Changes to a minibinder against a BadM/Rrf2 family transcriptional regulator

Target, a BadM/Rrf2 family transcriptional regulator from Pseudomonadota: MRLTTFTDYGLRTLLYLGPGGDRLVTIEDIAATHAISKNHLMKVVHQLGVAGYVETVRGRNGGLRLRRAPANINLGALVRATEPDF

Starting binder: MSFRDIEAELKELKKMQIDPEIRRKVRFLEILLRAAKKQIKEELKERKGLSEEARREIIRELKRRRAKVLSILLRAIIEEAIAVQRRKEREERQ

Computed backbone of the complex, before any changes:
Amino acid sequence: MRLTTFTDYGLRTLLYLGPGGDRLVTIEDIAATHAISKNHLMKVVHQLGVAGYVETVRGRNGGLRLRRAPANINLGALVRATEPDF
Amino acid sequence: MSFRDIEAELKELKKMQIDPEIRRKVRFLEILLRAAKKQIKEELKERKGLSEEARREIIRELKRRRAKVLSILLRAIIEEAIAVQRRKEREERQ
Repeated sequence: MRLTTFTDYGLRTLLYLGPGGDRLVTIEDIAATHAISKNHLMKVVHQLGVAGYVETVRGRNGGLRLRRAPANINLGALVRATEPDF
Repeated sequence: MSFRDIEAELKELKKMQIDPEIRRKVRFLEILLRAAKKQIKEELKERKGLSEEARREIIRELKRRRAKVLSILLRAIIEEAIAVQRRKEREERQ
């Protein structure tokens, strides 16, 4: 089973945010670290938000953080949510 | 790569790394691995009437799928750790 680039970027995004807490990370920081286009990453982040994994805090000091505790992340469910074919 | 292989690699990374970001990511992956083991156990509790062989096959497949995902995350951590080490070596030569 080979995962899509979309799922790979989603997993790397979660890795960057984990294990969580109040730390906010900008999309720019994630994109720079992984050499990923900001536009592509924004699409990934949107999907993770819809699926309930991340949340965006608006404003000048805003950013991205985990919405779900690490112990409650089901990797099987995550892949099913981000892969067109399981 | 198995759960055991992943656990061994995480243990080795903890011995080597003092970078706070690497340490944080290793801790996150440890939590995800522990959660995966618990979730597999819970899924099996809901499956009754299975032969012992069928049960072993289901466990093997559930572990394989999780291990694949965890291995992707582990490789990402290792790649970052190598990059951090190479950056430190360049800075020390200057």

Nothing here was measured; all structures and outcomes are computational predictions.

1. R65L/V69L/L73F underperformed the starting design in silico and was dropped. Binder Leu65 settled against target Met1, Leu69 reached beyond target Leu11 and Leu75 to Leu3 and Val79, and Phe73 met target Leu11 and Leu15 as leucine had. Binder Arg24 lost its hydrogen bonds to the target backbone. Extra bulk may have crowded the interface, but no single change could be blamed.

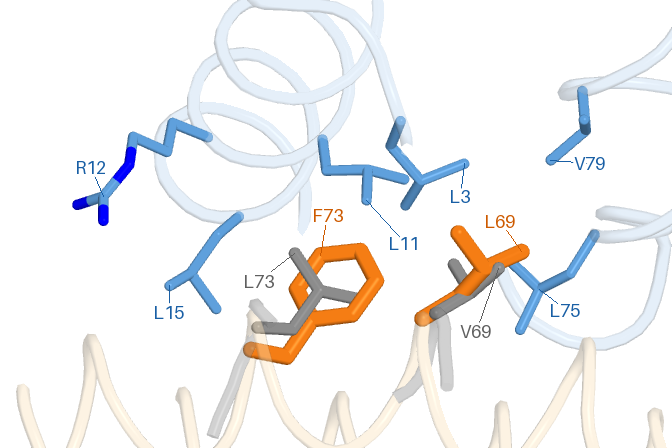
V69L and L73F, with old side chains in gray, new ones in orange, and target residues including Leu11, Leu15 and Leu75 in blue. Only one of the repeated predictions is pictured each time, with dashes for its possible hydrogen bonds; the discussion ignores those that don't recur across predictions.

2. A76M was predicted to be tolerated, without benefit, so the start remained the running best. Methionine rested on target Leu11 and Arg12, where alanine had only grazed Arg12 and Leu15. Binder Arg24 again lost its hydrogen bonds, suggesting that they were not essential.

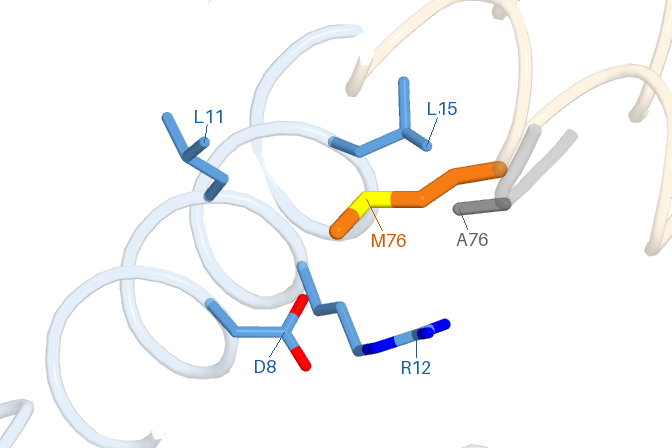
A76M beside target Asp8, Leu11, Arg12 and Leu15.

3. R66A was predicted to be damaging and was not kept. The arginine had brushed target Asn74, Leu75 and Gly76, while alanine made no lasting contact. Such light contacts hardly explained the setback, and the accompanying loss of binder Arg24's hydrogen bonds had also occurred in the tolerated A76M.

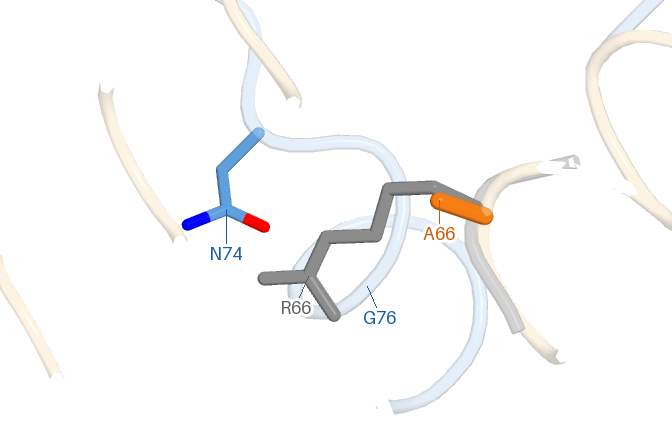
R66A with target Asn74 and Gly76.

4. L62E/R65I/K68A outperformed the start in silico and became the running best. Binder position 62, previously unengaged, now formed a salt bridge with target Arg80. Binder Ile65 packed against target Met1 and Phe86, nonpolar side chains that arginine had merely skimmed. Binder Ala68 stayed against target Met1 but gave up lysine's hydrogen bond to its backbone. Charge pairing and hydrophobic packing could both have helped, though neither was tested alone.

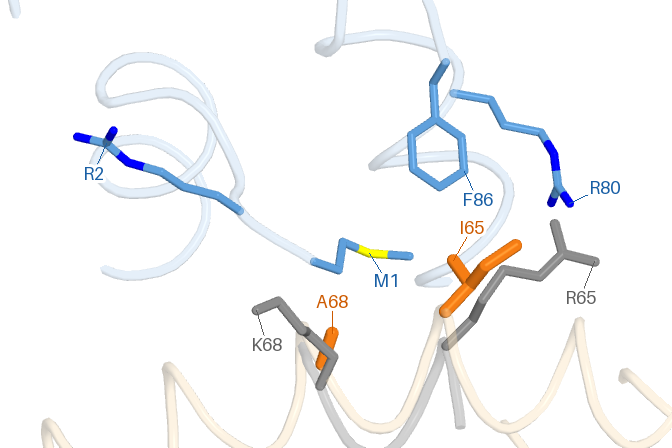
R65I and K68A near target Met1, Arg2, Arg80 and Phe86.

5. R66N underperformed the new running best in silico and was discarded. In this background, binder Arg66 had hydrogen-bonded to target Asn74 and lain against Gly76. The shorter asparagine kept only faint contacts, and binder Glu43 also lost its bond to target Asn74. Arginine's reach apparently outweighed any repulsion from nearby target Arg80.

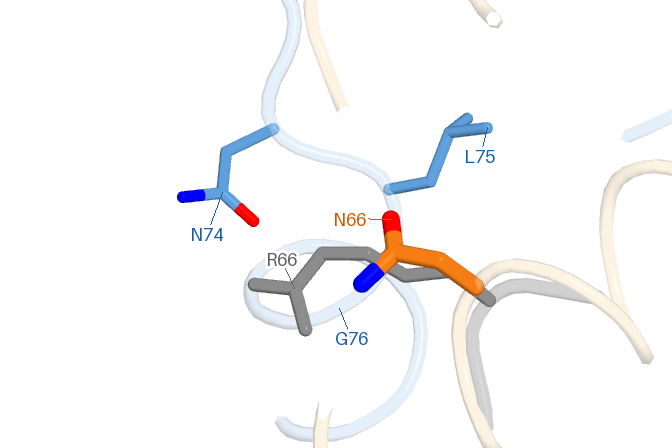
R66N with target Asn74, Leu75 and Gly76.

6. F28S/L32N/L73F was predicted to be severely damaging and was rejected. Binder Phe28 had spanned target Leu14, Leu15, Gly18, Pro19, Pro70 and Ile73, with binder Leu32 also on Ile73. The mutant could not be placed reliably on the target, so its contacts were unknown. Putting small polar residues over this hydrophobic patch was a likely cause, although Phe73 may have contributed.

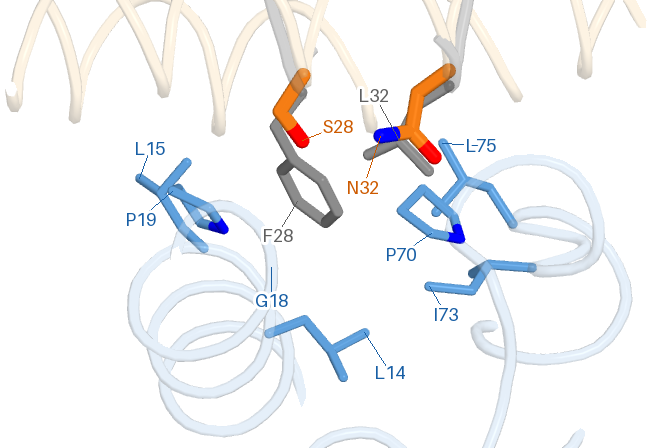
F28S and L32N laid onto the earlier design's pose, with target residues including Leu14, Leu15, Pro70 and Ile73.

7. E79R made no appreciable difference in silico and was left out. Binder Glu79, salt-bridged to target Arg12 in the starting design, hardly reached it by now. Arginine put a like charge nearby at no evident cost, suggesting a peripheral position.

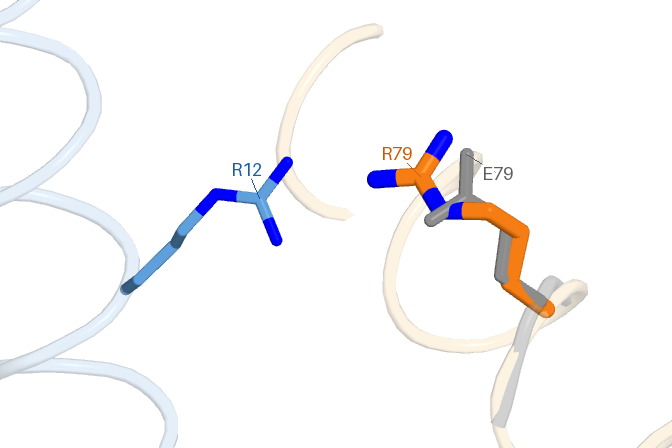
E79R and target Arg12.

8. A76E was predicted to be tolerated, leaving the running best unchanged. Glutamate turned alanine's glancing contact with target Arg12 into packing and a salt bridge, while binder Ile72 lost contact with target Leu11. A complementary charge alone was not enough to improve the design.

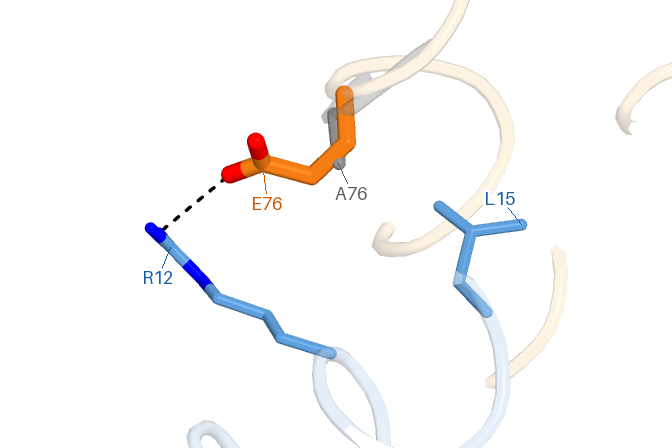
A76E beside target Arg12 and Leu15.

9. R24G/Q39Y/A76E was predicted to be advantageous, and all three changes were carried forward. Binder Gln39 had hydrogen-bonded to the backbone of target Ile73 and touched Asn74. Tyrosine bonded to the backbone of Asn72 instead and lay along that loop from Asn72 to Asn74. Binder Glu76 paired with target Arg12, while Gly24, like the arginine before it, only grazed target Pro19. Since A76E alone had been neutral, tyrosine's broader coverage was a plausible contributor, but its effect was not separated from the others.

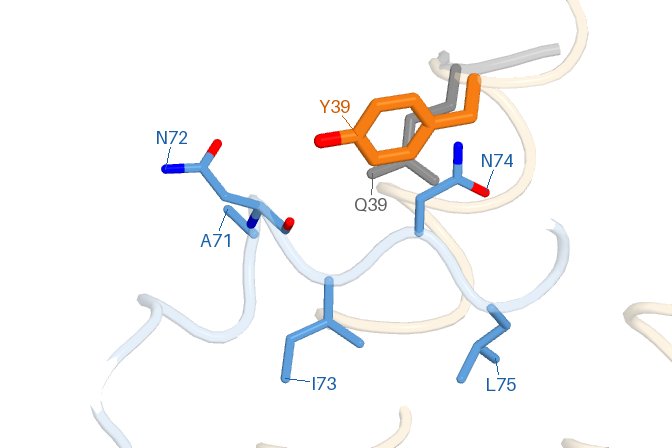
Q39Y alongside target Ala71, Asn72, Ile73, Asn74 and Leu75.

10. With I77T, the design performed about level with the running best in silico, and isoleucine stayed. The smaller, more polar threonine largely let go of target Leu15, but binder Leu29 picked up contact with that residue, perhaps compensating.

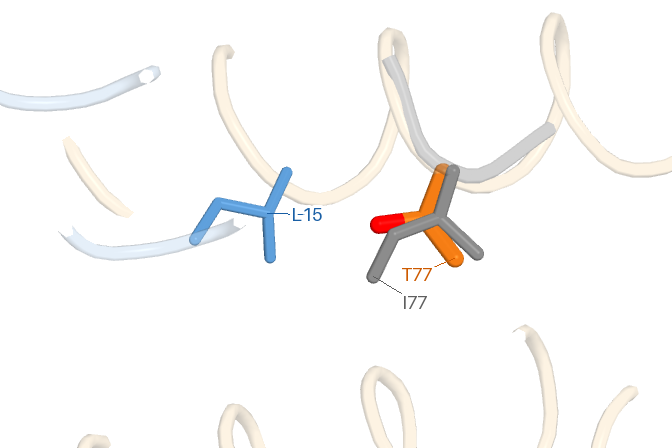
I77T next to target Leu15.

11. E79R, tried in the newer background, was again predicted to be tolerated and was not adopted. Binder Glu79 had no persistent target contact to lose, and placing arginine near target Arg12 seemed to matter little.

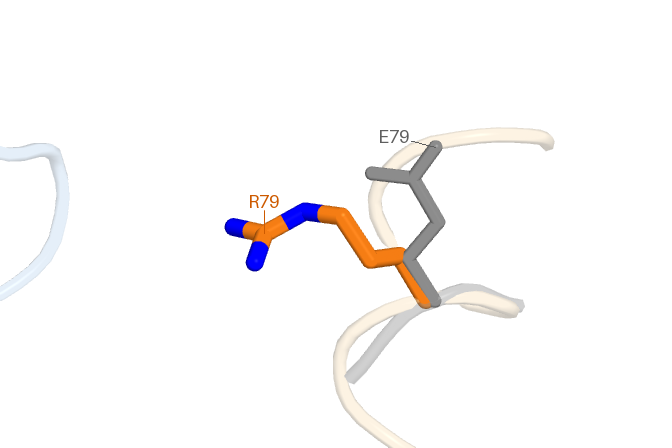
E79R, with no target residue close enough to draw.

12. F28V/A35N/L70Y underperformed by a wide margin in silico and was dropped. Binder Val28 touched target Pro19 but lost the ring's contacts with Leu14 and Ile73. Binder Asn35 gained a hydrogen bond to the backbone of target Ala71, while binder Lys38 and Tyr39 lost theirs to the same loop. Binder Tyr70 met target Leu75 as leucine had. This second large setback involving Phe28 suggested a need for a big hydrophobic side chain there, although the position was never changed alone.

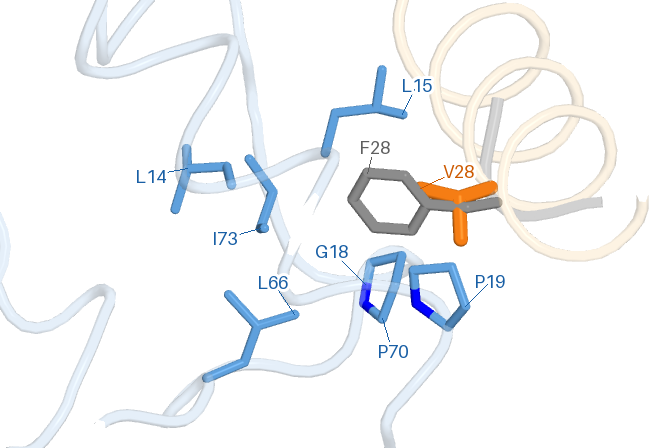
F28V among target residues including Leu14, Leu15, Pro70 and Ile73.

13. For E21R/K37R/R87E, the prediction was neutral, and the running best stood. Binder Glu21 had scarcely reached target Pro19, and none of the new side chains engaged the target steadily. That probably explained why even two charge reversals had little effect.

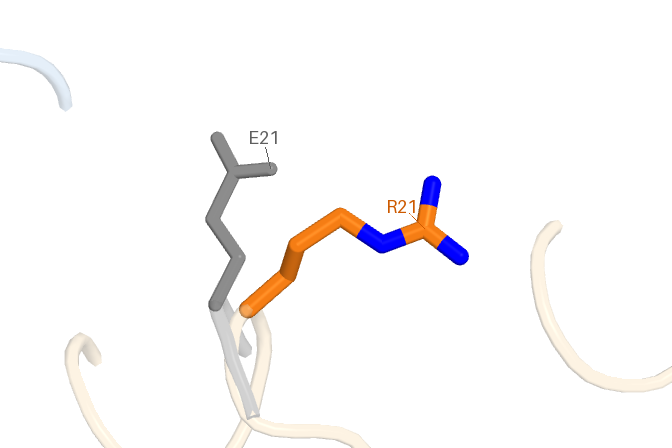
E21R, with no target residue near enough to show.

14. R64W/R66N/L73Y was predicted to be damaging and was set aside. Binder Trp64 gained packing on target Met1, and Tyr73 added target Arg12 to leucine's contacts with Leu11 and Leu15, but binder Ile77 came off Leu15. Binder Asn66 traded arginine's hydrogen bond to target Asn74 for one to the backbone of Gly76. R66N had already underperformed alone, so the aromatic residues were not necessarily at fault.

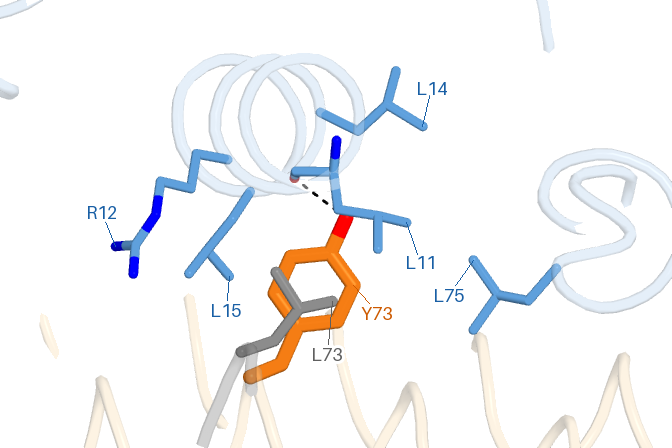
L73Y with target Leu11, Arg12, Leu14, Leu15 and Leu75.

15. E21R/G24A/I31M roughly matched the running best in silico and was not retained. Binder Arg21 stayed clear of the target, Ala24 gained packing on target Pro19, and Met31 kept target Pro70 but lost Ala71. The small gains and losses may have cancelled.

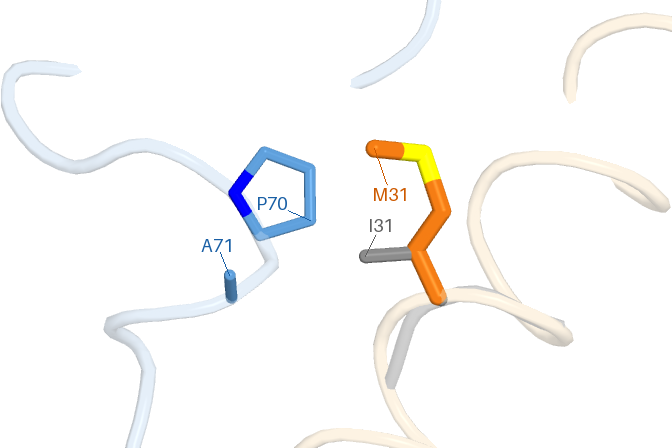
I31M beside target Pro70 and Ala71.

16. V69A outperformed the running best in silico and was kept. Alanine preserved valine's contacts with target Leu11 and Leu75, while binder Arg64, Arg66 and Ala68 gained packing on target Met1, Leu75 and Leu3, respectively. The smaller side chain probably let the binder's third helix sit closer, and alanine's preference for helices may also have helped. This fitted the setback of the earlier mutant containing the larger Leu69.

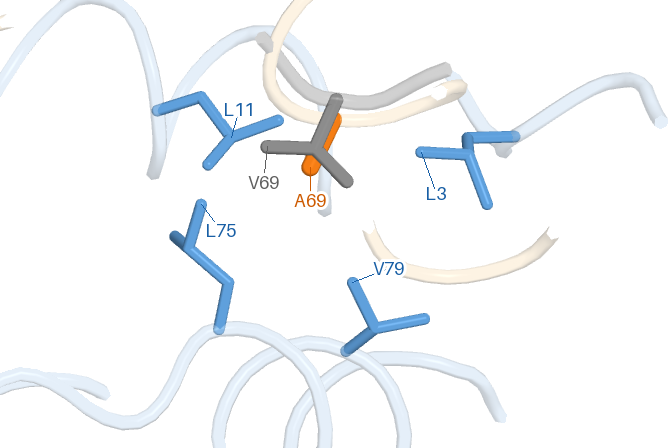
V69A among target Leu3, Leu11, Leu75 and Val79.

The best design overall, R24G/Q39Y/L62E/R65I/K68A/V69A/A76E, far outperformed the start in silico and had a confidently predicted interface: MSFRDIEAELKELKKMQIDPEIRGKVRFLEILLRAAKKYIKEELKERKGLSEEARREIIREEKRIRAAALSILLREIIEEAIAVQRRKEREERQ

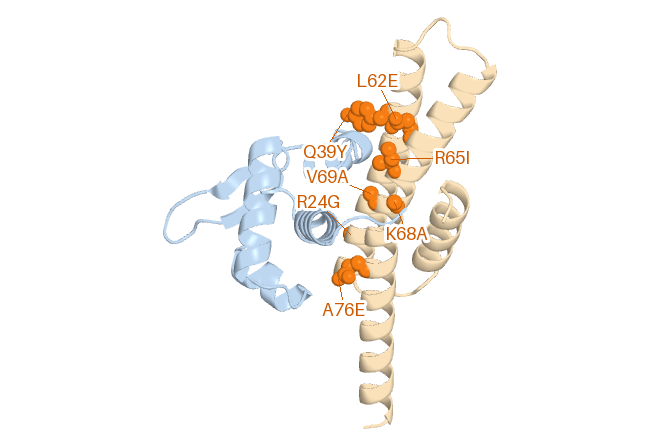
The final complex, with the target pale blue, the binder pale orange, and side chains that differ from the start as orange spheres.

The predictions favored a binder with two helices covering the target's hydrophobic surface. On the second helix, that meant a large nonpolar residue, Phe28, between target Leu14, Leu15, Pro70 and Ile73, supported by binder Ile31, Leu32 and Ala35. Binder Lys38 and Tyr39 supplied hydrogen bonds to the target's loop backbone at Ala71 and Asn72.

On the third helix, they favored a small residue at 69, the only place where a lone change improved the design. Around it, aliphatic Ile65, Leu70, Ile72 and Leu73 covered target Met1, Leu3, Leu11, Leu15, Leu75 and Phe86, and the long binder Arg66 reached target Asn74. Binder glutamates at 62 and 76 complemented target Arg80 and Arg12, though both entered only alongside other changes.

The predictions argued against shortening Arg66 and, less directly, against shrinking Phe28 or making its neighbors polar. Every mutant with an aromatic residue at 73 also underperformed, although each carried other changes. Changes at binder positions 21, 37, 77, 79 and 87 were tolerated but offered no predicted gain.